# Design review: a minibinder for a viral histone-like protein

The target is a viral histone-like protein from bacteria.

Target sequence: MKKTEIIDAIAAQTGITRAQAKEGMEMLIGFIHTGMRKEGRFAVSGLGTFSVGKRAARVGRNPATGESIKIKASKTAKFRAAPDLKEAASKFKG

Starting binder sequence: SKADRLMIKDARIILRLLKKMKKADKEEALILFIQILALIYSISKLAKKKKEKKYVKQLTDLMYELIQNRFDKKIIKAIYKVAKKLLKKAEGN

A model of the two together, with the target as the first chain:
Amino acid sequence: MKKTEIIDAIAAQTGITRAQAKEGMEMLIGFIHTGMRKEGRFAVSGLGTFSVGKRAARVGRNPATGESIKIKASKTAKFRAAPDLKEAASKFKG
Amino acid sequence: SKADRLMIKDARIILRLLKKMKKADKEEALILFIQILALIYSISKLAKKKKEKKYVKQLTDLMYELIQNRFDKKIIKAIYKVAKKLLKKAEGN
Repeated sequence: MKKTEIIDAIAAQTGITRAQAKEGMEMLIGFIHTGMRKEGRFAVSGLGTFSVGKRAARVGRNPATGESIKIKASKTAKFRAAPDLKEAASKFKG
Repeated sequence: SKADRLMIKDARIILRLLKKMKKADKEEALILFIQILALIYSISKLAKKKKEKKYVKQLTDLMYELIQNRFDKKIIKAIYKVAKKLLKKAEGN
């Protein structure tokens, strides 16, 4: 389902304009980004929780050369689905 | 003014949607949340006075808390109170 189809569905269901629906969605995305930058987490009720995962620095080995290499600490965006979303996924007919 | 009329209209819609949200399931509440965000954004473009801008910021901050706290009814009530203050301010312009 394309972003424009989602925006049209929200607008039709709620009686707001397509432009307003887009702006509302963009504000929600902005909230998620802000929560991730400032707090390292942001929960969207009914959907799940975004969080920051951290990987410690470590020593690995280049599989092509066998040489020891330093693997830097890193941060990733992680998502944990709420139970409602997991239930929806379990009903996928694929 | 035209801006005041539009802010009053949008604020009244926000109040109605918040009442619906108190009775909504999670999926309906999220749809209402997006609609309310869109209305707050509309008001933010119309608000020129210091108090109006303050109420817009308060609404935005509370919406940020609301989505993270399972549409907690105490937070819904807080948003309702601020939206009502904004409405009364715009009506008195």

All structures and binding effects described here are computed, not measured.

## Binder helix 2 and the loop after helix 3

The first candidate, K45Y, is predicted to bind about as well as the starting design, which is retained. Neither lysine nor tyrosine at this helix 2 position stays in contact with the target. Binder I34 picks up target M25 and L28, without evident benefit.

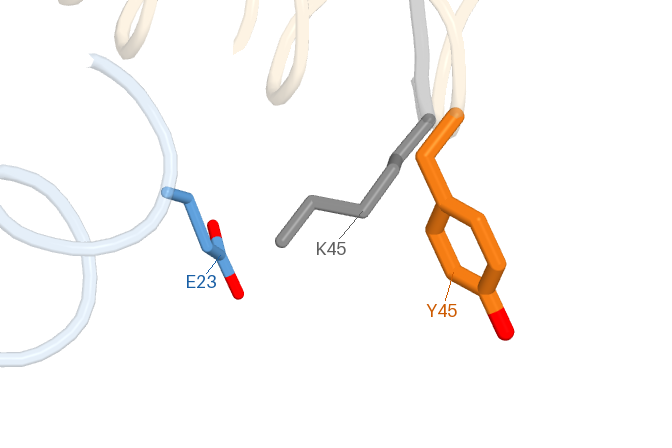
K45Y with target E23, showing the old side chain in gray, the new one in orange and the target in blue. Dashes in these pictures mark polar contacts in a single prediction; a bond that most other predictions lack is treated as absent in the text.

The model estimates that I31L leaves binding about the same, so it is not adopted. On helix 2, isoleucine only grazes target Q13 and T14, while leucine settles against T14. Rearranging a similar hydrophobic side chain seems to matter little here.

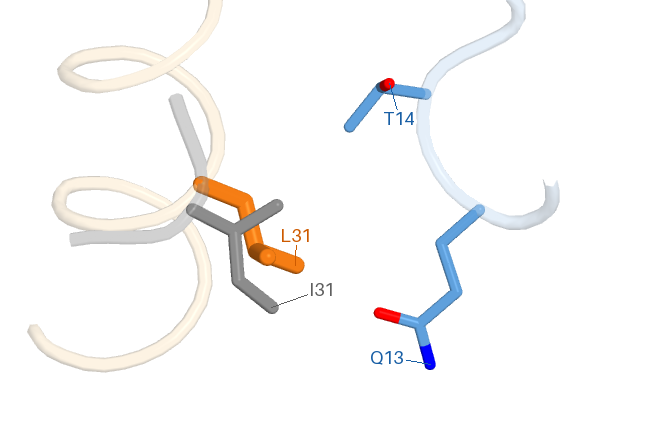
I31L with target Q13 and T14.

Relative to the starting design, Q35T+R70G is expected to bind better, and it becomes the best design so far. On helix 2, threonine keeps glutamine's contact with target T14 and adds I16, while neighboring binder I34 gains target M25 and L28. In the loop, binder position 70 hydrogen-bonds to target S45 through its backbone, so the bond survives the loss of arginine. A shorter residue at 35 may help the helix seat, but neither change is tested alone.

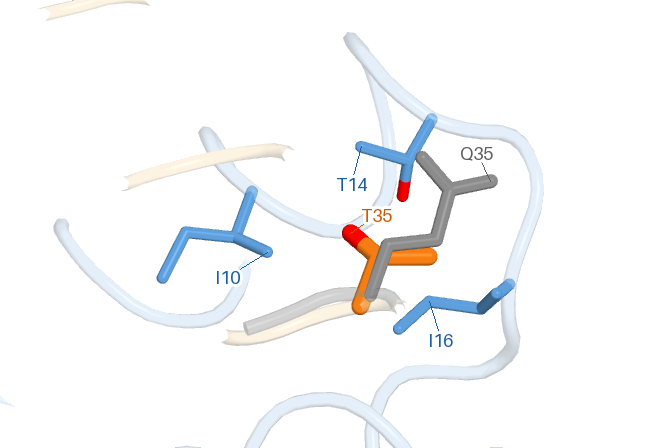
Q35T with target I10, T14 and I16.

The I34M candidate is a weaker predicted binder than the best design so far and is dropped. Isoleucine on helix 2 spans target I10, G24, M25 and L28, whereas methionine keeps only M25 and L28. Both are hydrophobic, which suggests that the branched shape fits this patch better.

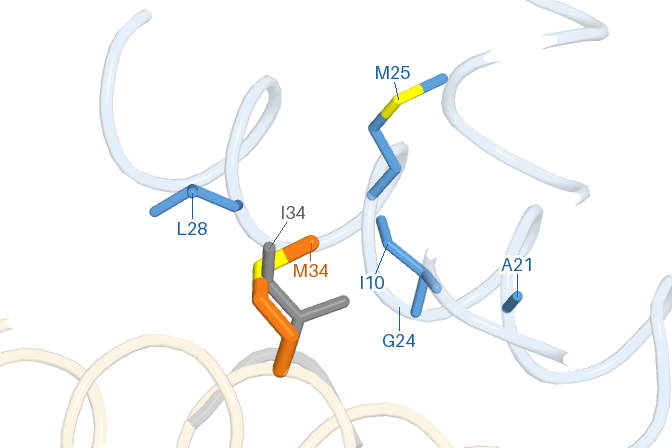
I34M with target I10, A21, G24, M25 and L28.

## Helices 2 and 3 against the target's strand and helices

The computed effect of Q68G is weaker engagement than in the best design so far, so glutamine stays. From helix 3 it lies against target strand residues F42 and A43 and hydrogen-bonds to the A43 backbone. Glycine merely brushes A43, and binder I67 loses both its contact with target L28 and its hydrogen bonds to S45. Glutamine may therefore steady this whole end of the helix.

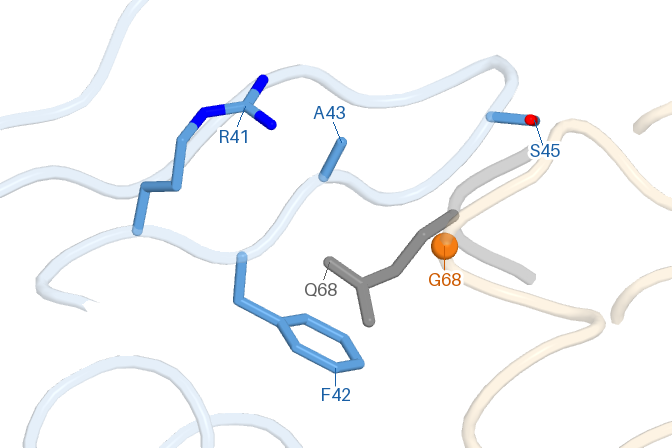
Q68G with target R41, F42, A43 and S45.

The model estimates that T35Y+I67H sharply diminishes binding, and the pair is rejected. Beforehand, binder T35 meets target T14 and I16, while binder I67 meets target L28, F42 and V44 and bonds to S45 through its backbone. The candidate cannot be placed reliably on the target, so its contacts are unknown. Tyrosine may crowd its site, or polar histidine may suit the hydrophobic patch poorly, but their effects cannot be separated.

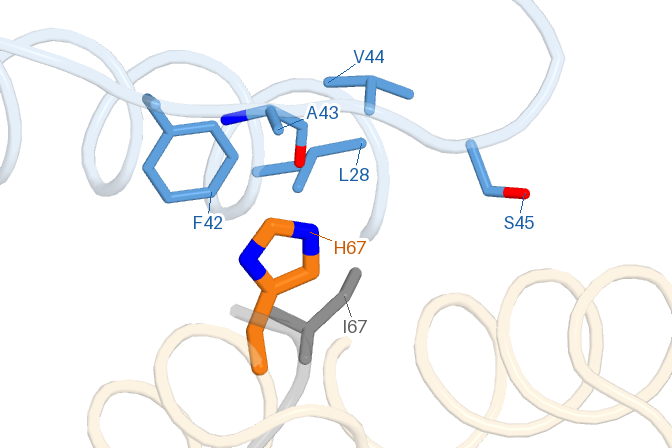
I67H with target L28, F42, A43, V44 and S45.

Relative to the best design so far, A38G is predicted to bind better and is carried forward. Alanine on helix 2 rests against target Q20, while glycine only skims Q20 and G24. The gains appear nearby: binder L37 reaches target G24, binder L39 reaches target I16, and binder S42 hydrogen-bonds to target Q20. Removing the methyl group plausibly lets the helices draw closer, outweighing the lost contact between binder I67 and target L28.

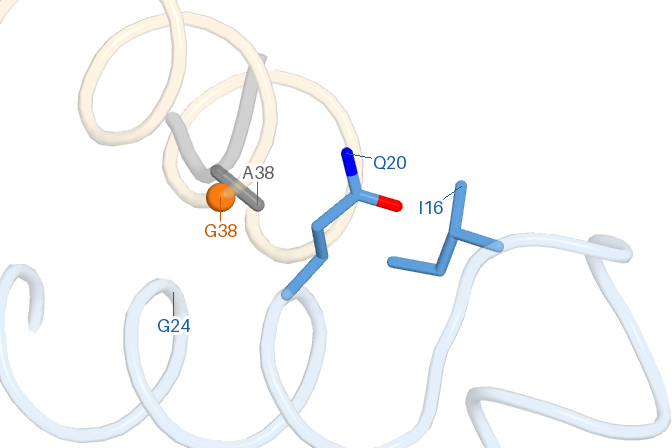
A38G with target I16, Q20 and G24.

The I67V candidate is about level with the best design so far in modelled binding and is not kept. Valine preserves the contacts with target F42 and V44 and the backbone bonds to S45, and binder L30 gains target V44. A smaller branched side chain apparently serves equally well.

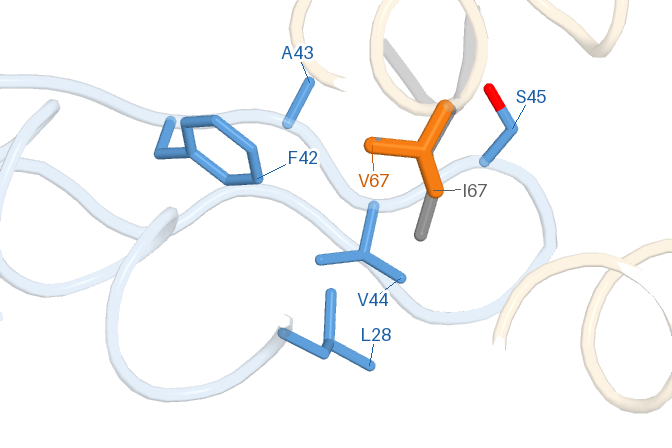
I67V with target L28, F42, A43, V44 and S45.

## Around target F31 and Q20

With T60I, predicted engagement is comparable to the best design so far, and threonine stays. Isoleucine on helix 3 keeps the contact with target F31 and adds M27. It suits these nonpolar neighbors chemically, yet the added contact brings no clear advantage.

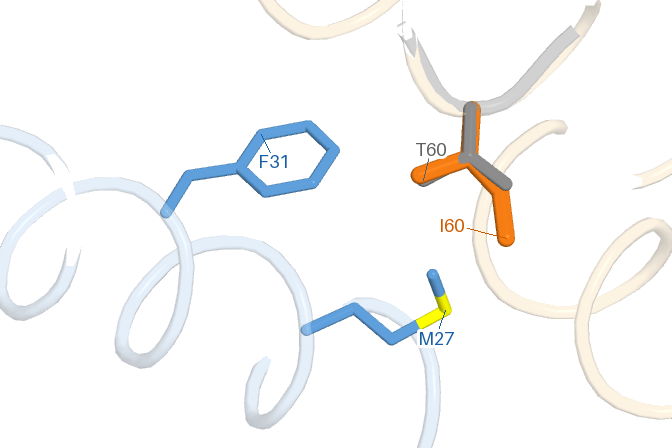
T60I with target M27 and F31.

The model estimates that L37K greatly weakens binding, so it is discarded. Leucine on helix 2 sits among target G24, M27, L28 and F31. With lysine, no dependable arrangement of the complex emerges, probably because burying a charge in this hydrophobic patch is costly.

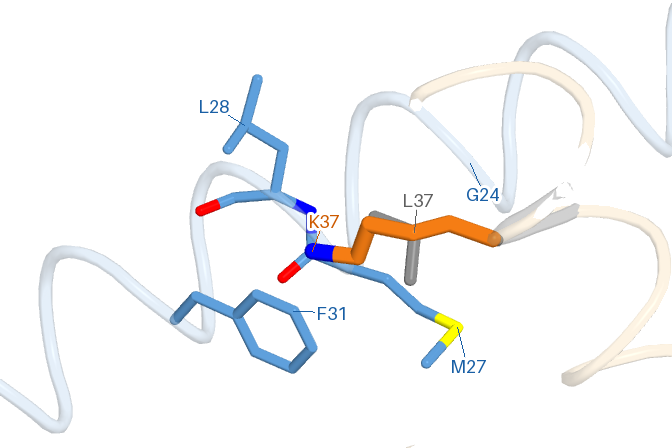
L37K laid onto the earlier design's pose, with target G24, M27, L28 and F31.

Compared with the best design so far, S42Y is expected to bind about the same and is set aside. Tyrosine trades serine's hydrogen bond to target Q20 for packing against A19, Q20 and E23, while binder T35 gains a hydrogen bond to target T14. The gains and the loss may roughly cancel.

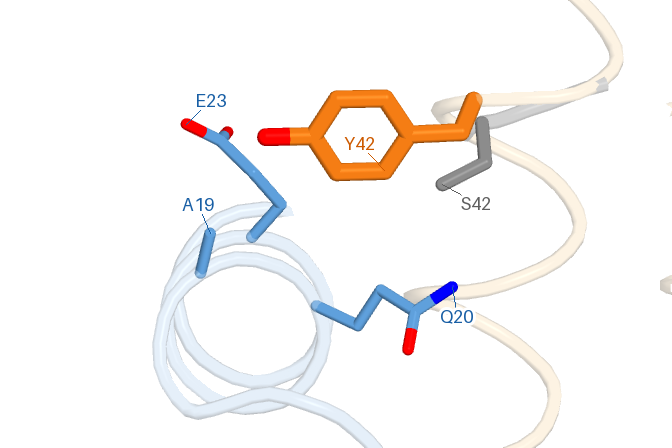
S42Y with target A19, Q20 and E23.

The L37F candidate is a weaker computed binder than the best design so far, so leucine remains. Phenylalanine still meets target M27, L28 and F31 but loses G24. On helix 3, binder I67 regains target L28, but binder Y64 loses target T34 and its hydrogen bond to the G35 backbone. The larger ring may shift how both helices sit.

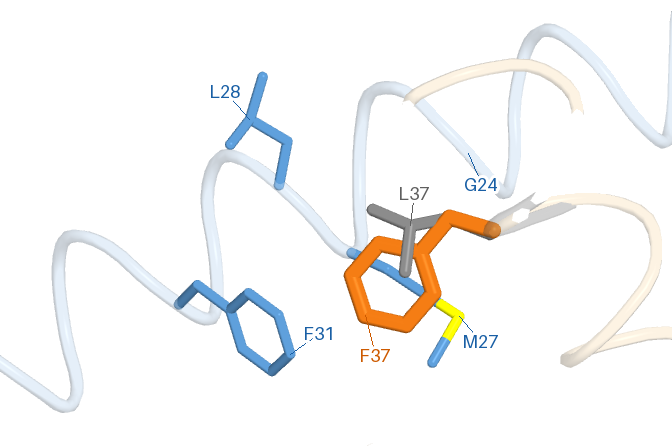
L37F with target G24, M27, L28 and F31.

F33Q has little predicted effect on engagement and is not adopted. Phenylalanine on helix 2 leans against target F31, whereas glutamine finds no lasting target partner. Binder I34 loses target I10, binder M63 loses target F31, and binder I67 gives up a hydrogen bond to target S45. In return, I67 gains target L28 and F31, and binder L30 gains target V44, which may compensate.

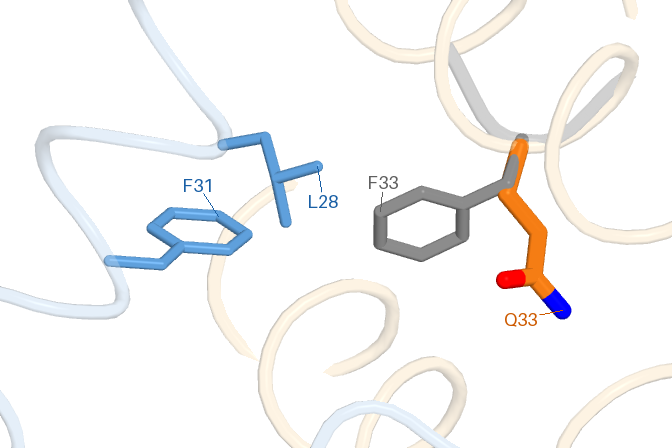
F33Q with target L28 and F31.

The model estimates that Y64F leaves binding essentially unchanged, and tyrosine is retained. Either ring lies against target F31, T34 and F42, but phenylalanine lacks the hydrogen bond to the G35 backbone. The ring thus seems to matter more than the hydroxyl.

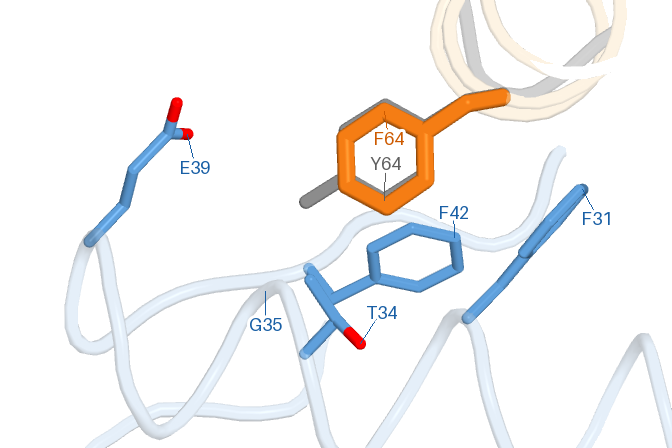
Y64F with target F31, T34, G35, E39 and F42.

## Helix 2 beside target T14

Applied now to the best design so far, I31L is again predicted to bind about the same and is left out. Isoleucine here contacts target Q13. Leucine adds target I10 and T14, but binder I34 loses I10, so the packing may simply be redistributed.

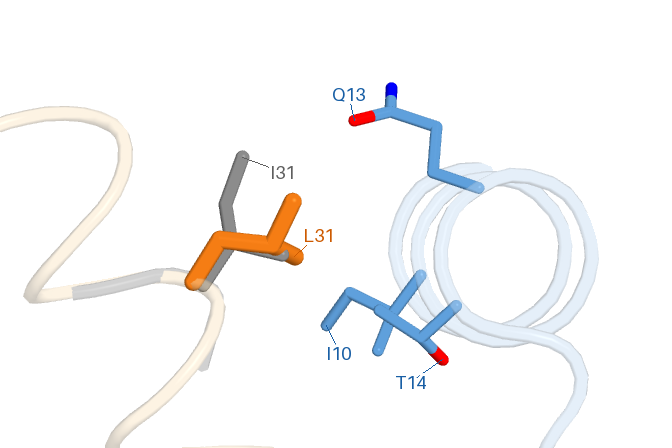
I31L with target I10, Q13 and T14.

The T35A candidate is a stronger predicted binder than the best design so far and is kept. Alanine holds threonine's contacts with target T14 and I16, and binder I31 gains target I10. A small nonpolar side chain appears sufficient here and may allow a closer fit.

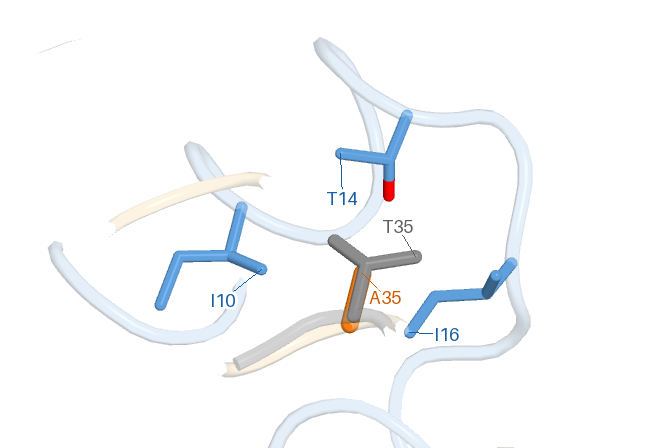
T35A with target I10, T14 and I16.

## The whole interface

The best design overall carries Q35A+A38G+R70G. It is predicted to bind far better than the starting design, and its interface is modelled with confidence.

Final binder sequence: SKADRLMIKDARIILRLLKKMKKADKEEALILFIAILGLIYSISKLAKKKKEKKYVKQLTDLMYELIQNGFDKKIIKAIYKVAKKLLKKAEGN

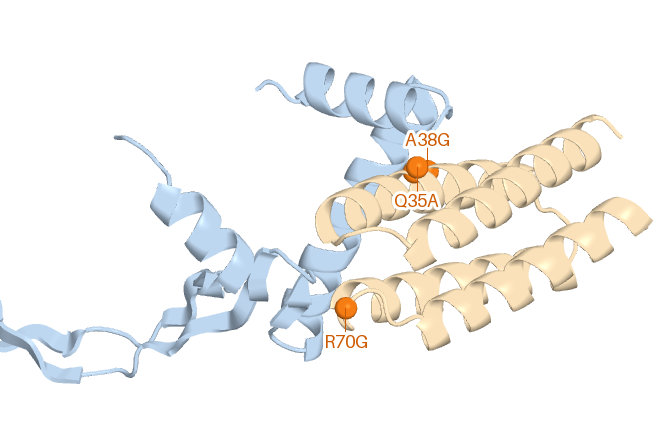
The final complex, with the target in pale blue, the binder in pale orange and the side chains that differ from the start as orange spheres.

The predictions favor a binder with an aliphatic center on helix 2: I34 and L37, covering target I10, G24, M25, M27, L28 and F31. Shape appears to count, since methionine at 34 and phenylalanine at 37 both fare worse. Beside this center they favor small residues, alanine at 35 and glycine at 38, facing target T14, I16 and Q20.

On helix 3, they favor an aromatic ring at 64 against target F31, T34 and F42, isoleucine or valine at 67 against target F42 and V44, and glutamine at 68 beside target A43. Binder positions 67 and 70 reach target S45 through their backbones. The changes tried at binder positions 31, 33, 42, 45 and 60 make little predicted difference. What the predictions argue against is charge or extra bulk at 37, methionine at 34, glycine at 68, and tyrosine at 35 combined with histidine at 67.